Engineer: The target is a UPF0231 family protein from an unclassified Thalassotalea: MDYQFTLDFINGQPCAEFNLEHHVFGPWLESEIGTDQSKFNAVQALVNASETRSDKLQLNGKEYSLSIEEGEATVFANIICSDQDLPERLIDDVDNFDMNQTASCGVEDLLEMLSAWHQFW

The starting binder is a nanobody: EVQLVESGGGLVQPGGSLRLSCAASDYTVSSLSVGWYRQAPGKGREFVAAIYTNGRTYYADSVKGRFTISRDNSKNTVYLQMNSLRAEDTAVYYCAAYVVLNTLEQYWGQGTQVTVSS

Predicted complex (target, then binder):
């Protein structure tokens, strides 16, 4: 997982860019965590709970959510977890659809990335 | 559902000590991740310390070495021991709990005032 953090030249807000297969982590970091210590601490609480549990644990956000299961962290756009069916034209592109709407990494990589984000802001 | 009640605040001289308590009801405190936050007048809410369900603790740099967070399961309470208090520690202190059933929920106490003045 490759990422780069920068400050937006105009508004001074932290921005995150990820490699293609982890792209969804960027919007999740920027919009759901930002520079909010209590949101950062919520992710830490979820990770710590997952150390002794094998069931899927989840942190819901407004547009993106984080789930952890068996040592794997997944960020996904909330629309993909809707009870609504996907449009039929998108079903034919299933292999590439998940790259735009979900991203996964090991929990250890998530923690390292979150620590780097916290130090940046 | 989970109820958090802070206590132990008060007036203390610089260099003094206080112990804050965060008593939980309706949940076993060993199943909660608990954090302390503080808010001084005219400022934003600031992280102070946290203890997670695995027992790991974290501290803000401004309080590291002076404050200690701990959990007493027999009293269903999380404590914040505050030593070497300074005027800049004056604030309302809040505890917050994170409950992870299958989704994470966050709960806040009402706060307790700590005032450090000579």
């Amino acid at each position: 997982m490759d990422y780069q953090f920068t400050l937006d030249f105009i508004n001074g807000q932290p921005c995150a860019e990820f490699n293609l297969e982890h792209h969804v982590f960027g919007p999740w970091l920027e919009s759901e965590i930002g520079t909010d210590q209590s949101k950062f601490n919520a992710v830490q609480a979820l990770v710590n709970a997952s150390e002794t549990r094998s069931d899927k644990l989840q942190l819901n956000g407004k547009e993106y959510s984080l789930s952890i299961e068996e040592g794997e962290a997944t960020v996904f756009a909330n629309i993909i977890c809707s009870d609504q069916d996907l449009p039929e034209r998108l079903i034919d592109d299933v292999d590439n659809f998940d790259m735009n709407q979900t991203a996964s990494c090991g929990v250890e990589d998530l923690l390292e990335m979150l620590s780097a984000w916290h130090q940046f802001w | 559902e989970v109820q958090l009640v802070e206590s132990g605040g008060g007036l203390v001289q610089p260099g003094g000590s206080l112990r804050l308590s965060c008593a939980a009801s309706d949940y076993t405190v060993s199943s909660l991740s608990v954090g302390w936050y503080r808010q001084a007048p005219g400022k934003g809410r600031e992280f102070v310390a946290a203890i997670y369900t695995n027992g790991r603790t974290y501290y803000a740099d401004s309080v590291k070495g002076r404050f200690t967070i701990s959990r007493d399961n027999s009293k269903n309470t999380v404590y914040l021991q505050m030593n070497s208090l300074r005027a800049e520690d004056t604030a309302v202190y809040y505890c917050a709990a994170y409950v992870v059933l299958n989704t994470l929920e966050q709960y806040w106490g009402q706060g307790t005032q700590v005032t450090v003045s000579s």

Numbering runs sequentially along each chain. Where do they meet?

Analyst: Along the target's helix from Q37 to E51, the following loop, and the strand from L57 to N60. The binder's framework and CDR2 lie against the helix, while CDR3 spans helix and strand. Every structure and outcome here reflects a model's prediction, not an experiment.

Engineer: What about T53I with Q106E? The binder's T53, in CDR2, grazes target N48 and A49, and its Q106, in CDR3, grazes target S38.

Analyst: The design comes out ahead in the prediction and becomes the parent sequence. I53 rests against target A49, and E106 lightly meets target S38 and K39. Added nonpolar contact and an acid near lysine could both help.

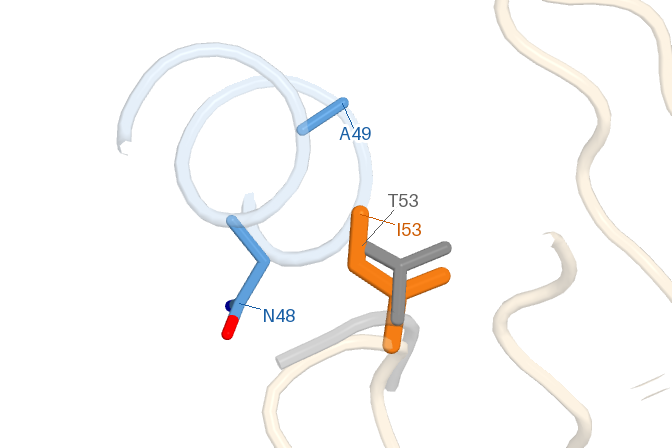
T53I beside target N48 and A49, with the old side chain gray, the new one orange and target residues blue. The close-ups each come from a single predicted structure, whose polar contacts are dashed; the text goes by what most predictions agree on, which may be fewer bonds.

Engineer: And Y58E with L101T? The binder's Y58, in CDR2, has no lasting contact, and its L101, in CDR3, hydrogen-bonds through its backbone to target R53.

Analyst: This pair comes out ahead in the prediction, so both carry forward. T101 keeps the bond and E58 only brushes target Q44, which leaves the gain largely unexplained.

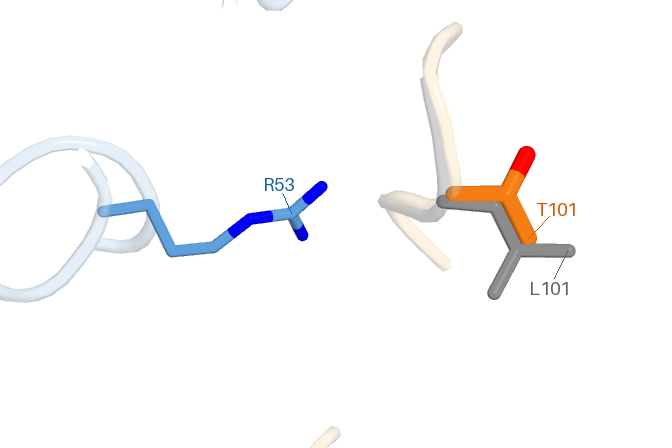
L101T beside target R53.

Engineer: Take T103S with L104V, in CDR3. T103 skims target Q58 and N60. L104 nestles against target A42, A45, L46 and L59, and shares a backbone hydrogen bond with target Q58.

Analyst: The prediction puts it far behind. S103 skims the same residues, while V104 keeps the bond but loses both alanines. Valine is probably too short, though the serine may contribute.

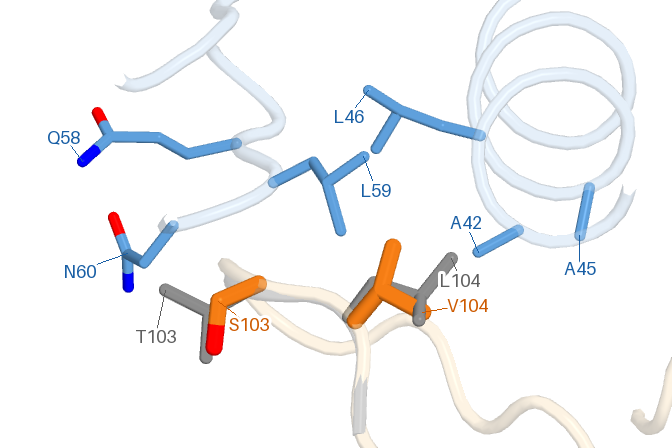
L104V and T103S with target A42, A45, L46, Q58, L59 and N60.

Engineer: What does L104G do alone, removing the binder's side chain from that nonpolar patch?

Analyst: It comes out far behind, with no reliably predicted placement. Glycine presumably leaves the patch empty and loosens the loop.

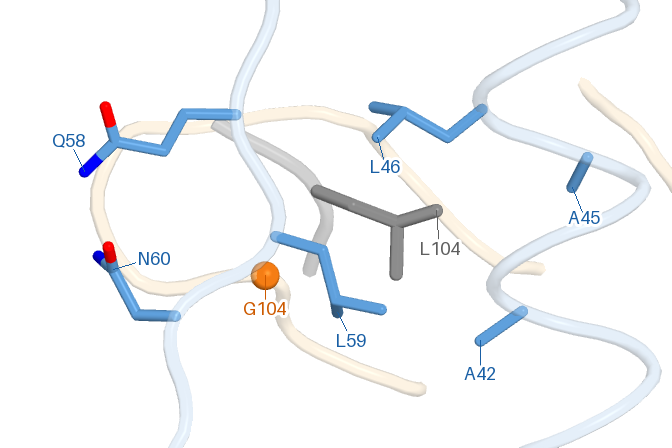
L104G overlaid on the parent's pose, with target A42, A45, L46, Q58, L59 and N60.

Engineer: How about Y52K with E106D? The binder's Y52, in CDR2, lies against target Q44, A45 and N48, while E106 brushes target S38 and K39.

Analyst: Far behind in the prediction, and its docking is uncertain. Lysine lacks the ring's flat surface and aspartate has less reach, so either could be responsible.

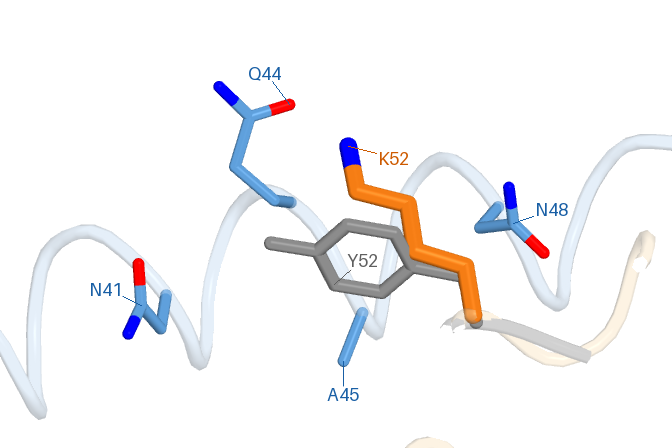
Y52K overlaid on the parent's pose, with target N41, Q44, A45 and N48.

Engineer: And N102S? That CDR3 asparagine pairs backbone to backbone with target Q58.

Analyst: It comes out about level in the prediction, and the parent sequence stays. Serine keeps the hydrogen bond, as expected for a main-chain contact.

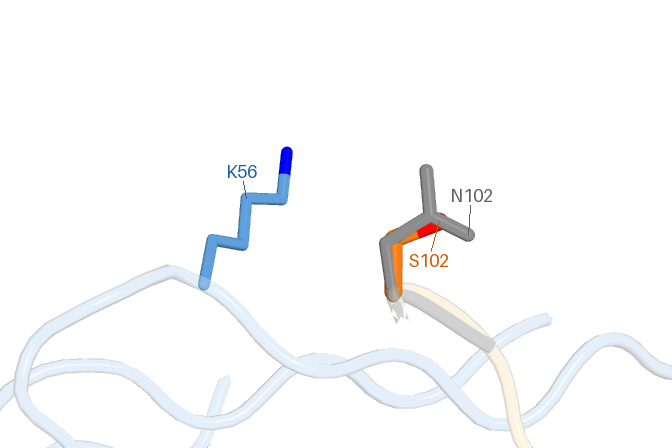
N102S near target K56.

Engineer: Consider I53V with L104V. In the parent sequence, I53 touches target A49 and bonds through its backbone to target N48, while L104 covers the nonpolar patch.

Analyst: The design comes out behind in the prediction. V53 has no persistent contact, and V104 again misses target A42 and A45. Both shorter side chains plausibly cost packing.

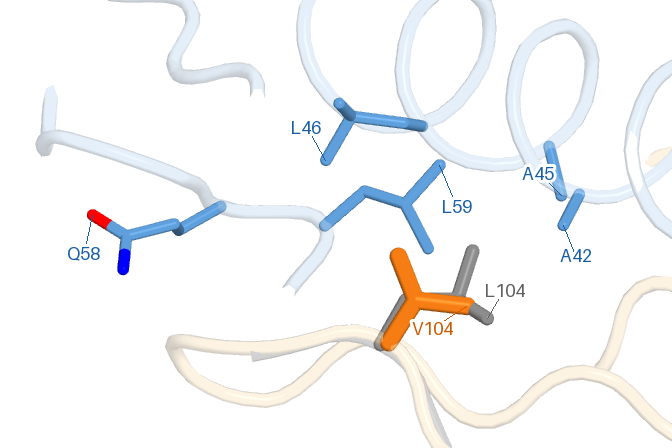
L104V with target A42, A45, L46, Q58 and L59.

Engineer: What if I53L, at that same spot, accompanies Y98L? The binder's Y98, in CDR3, lies along target N41, A42 and A45 and hydrogen-bonds to the backbone of target S38.

Analyst: That lands far behind, without a dependable predicted pose. Leucine lacks tyrosine's ring and hydroxyl, a likely cost, but the reshaped side chain at 53 could matter too.

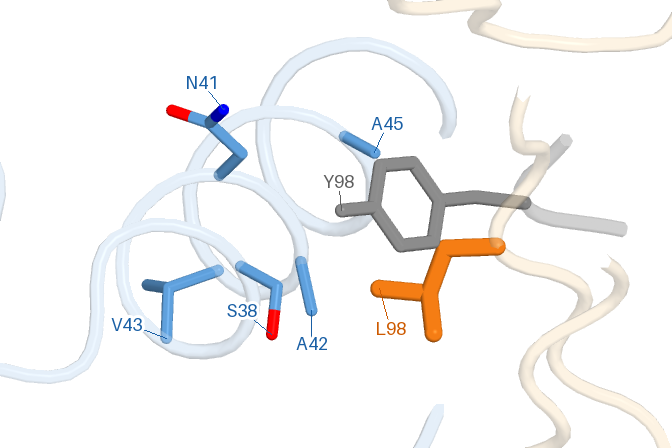
Y98L overlaid on the parent's pose, with target S38, N41, A42, V43 and A45.

Engineer: How does I53T with L104V fare, changing the binder's contacts with target A49 and the nonpolar patch?

Analyst: It comes out far behind in the prediction. T53 only grazes target A49, V104 loses both alanines, and the binder's N54 loses its backbone bond to target N48. This differs from the I53V design only at 53, suggesting that position prefers a nonpolar side chain.

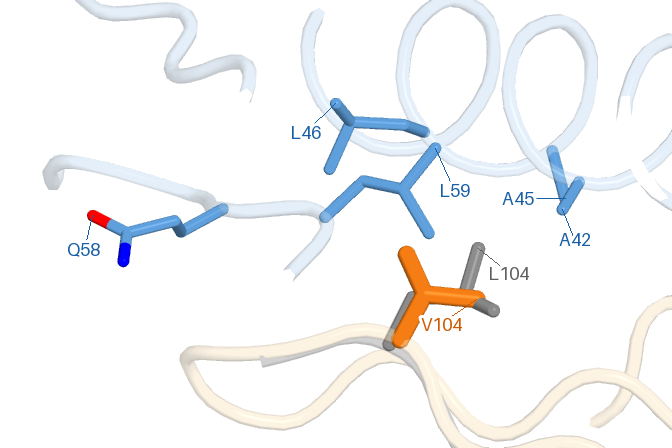
L104V beside target A42, A45, L46, Q58 and L59.

Engineer: And I53S with Y98V? Both original binder residues lean on the target helix, at A49 and from S38 to A45 respectively.

Analyst: The prediction leaves it far behind, with no settled arrangement. Both replacements are smaller and probably cover less helix, but their effects can't be separated.

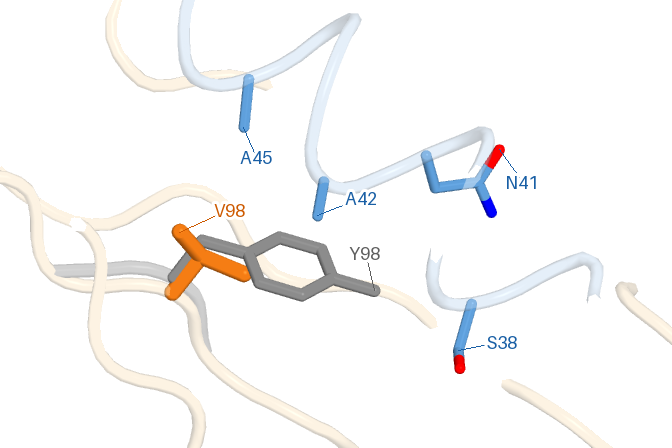
Y98V with target S38, N41, A42 and A45.

Engineer: What about Y98R with V100I? Besides Y98 on the helix, this changes CDR3's V100, which touches target A49 and L57 and bonds through its backbone to target R53.

Analyst: This design comes out far behind, and the model can't place it confidently. Arginine may sit poorly against alanines, or isoleucine may crowd its neighbours.

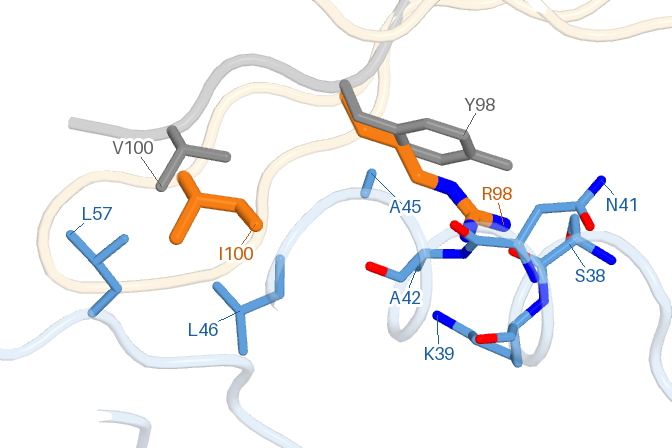
Y98R and V100I overlaid on the parent's pose, with target S38, K39, N41, A42, A45, L46 and L57.

Engineer: Take S33G with E106F. The binder's S33, in CDR1, just reaches target A45, and E106 sits by target S38 and K39.

Analyst: It falls far behind in the prediction, with the pose in doubt. Phenylalanine gives up any charge attraction to target K39, and glycine may loosen CDR1.

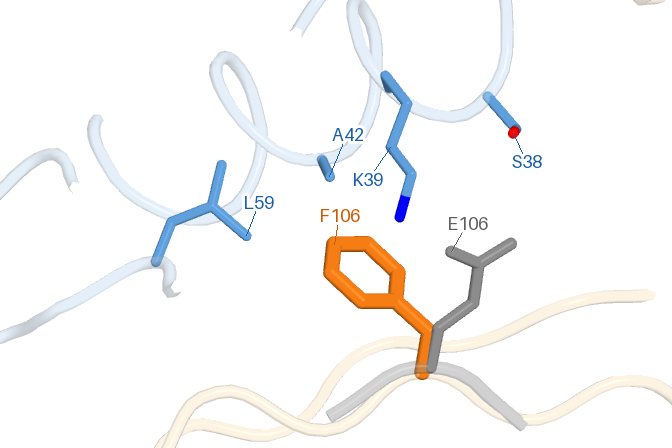
E106F overlaid on the parent's pose, with target S38, K39, A42 and L59.

Engineer: And Y52L with Y98K, replacing the two binder tyrosines that flank target A45?

Analyst: Together they come out far behind, with no trustworthy predicted complex. Losing both rings probably strips much of the helix packing.

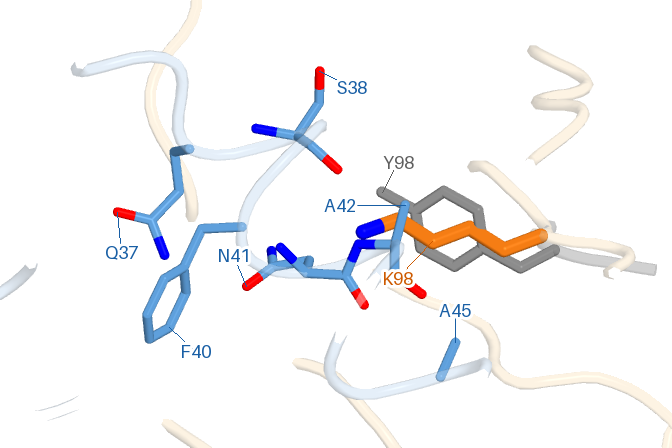
Y98K overlaid on the parent's pose, with target Q37, S38, F40, N41, A42 and A45.

Engineer: What about L32I? That CDR1 leucine makes no regular contact with the target.

Analyst: It comes out ahead in the prediction and joins the parent sequence. I32 makes no regular contact either, so contacts don't explain it. It might help shape the binder's loops.

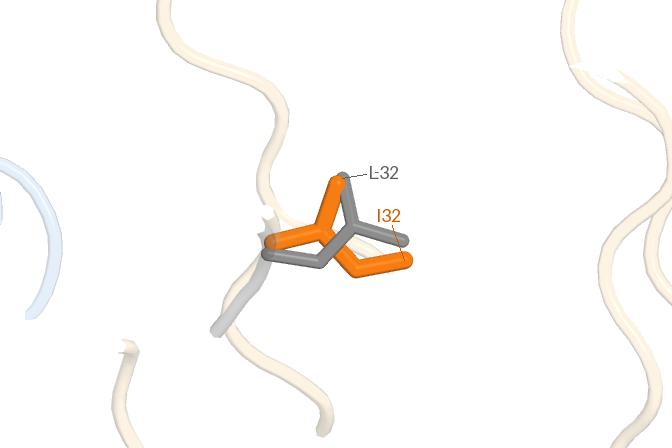
L32I, with no target residue close enough to draw.

Engineer: How does L104F do, where the binder's leucine meets target A42, A45, L46 and L59?

Analyst: The prediction ranks it far behind and finds no convincing placement. The ring may be too bulky. Alongside the glycine and valine designs, this suggests a space fitted to leucine.

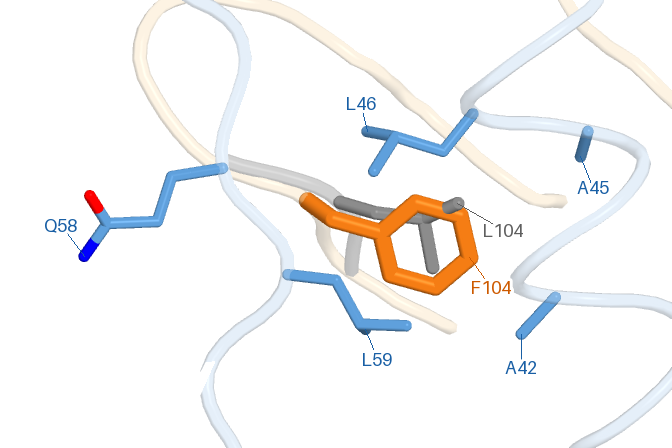
L104F with target A42, A45, L46, Q58 and L59.

Engineer: And N54R with Y98L? The binder's N54, in CDR2, touches target N48 and hydrogen-bonds to it and to target E51, while Y98 lines the helix.

Analyst: It comes out far behind, its predicted docking unresolved. Arginine could pair with glutamate in principle, but may disrupt asparagine's short-range bonds. With Y98 also gone, it can't be judged alone.

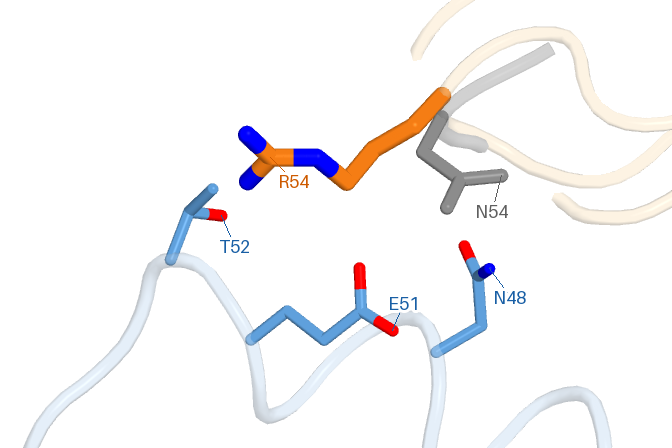
N54R overlaid on the parent's pose, with target N48, E51 and T52.

Engineer: What about S33G by itself, at the binder's light contact with target A45?

Analyst: That comes out behind in the prediction. G33 still grazes A45, so added flexibility is a likelier cause than lost contact. The earlier, larger drop suggests E106F carried its own cost, although that parent sequence lacked I32.

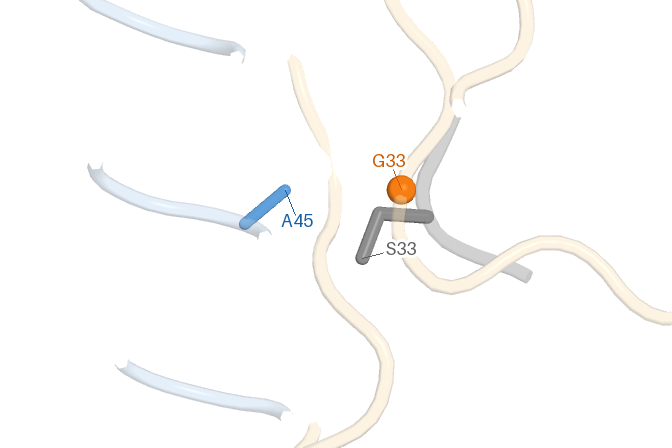
S33G beside target A45.

Engineer: Which design is best overall?

Analyst: The one carrying L32I, T53I, Y58E, L101T and Q106E: EVQLVESGGGLVQPGGSLRLSCAASDYTVSSISVGWYRQAPGKGREFVAAIYINGRTEYADSVKGRFTISRDNSKNTVYLQMNSLRAEDTAVYYCAAYVVTNTLEEYWGQGTQVTVSS

It comes out far ahead of the start, with a confidently predicted interface. Its E106 forms a salt bridge with target K39, and its framework W108 touches target S38.

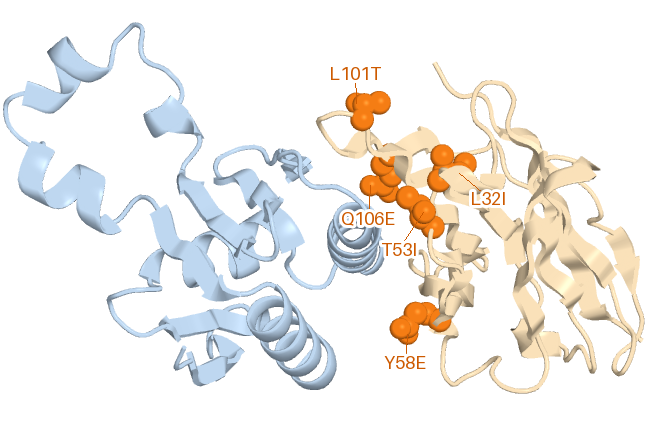
The final complex, with the target pale blue, the binder pale orange and changed side chains as orange spheres.

Engineer: So what does this target want from a binder?

Analyst: The predictions favor leucine at binder position 104, between helix and strand, and tyrosines at 52 and 98 along the helix, though those tyrosines change only in paired replacements. Their preferred design also has isoleucine at 53 and valine at 100 against target A49, asparagine at 54 for target N48 and E51, and glutamate at 106 for target K39. Framework Y37 and F47 support the helix's start but are untested. Binder positions 101 and 102 bond through their backbones and tolerate the small polar side chains tried, while isoleucine at 32 is favored without steady contact. The predictions argue against shrinking or enlarging L104, giving up the tyrosines, making 53 polar, or putting glycine at 33.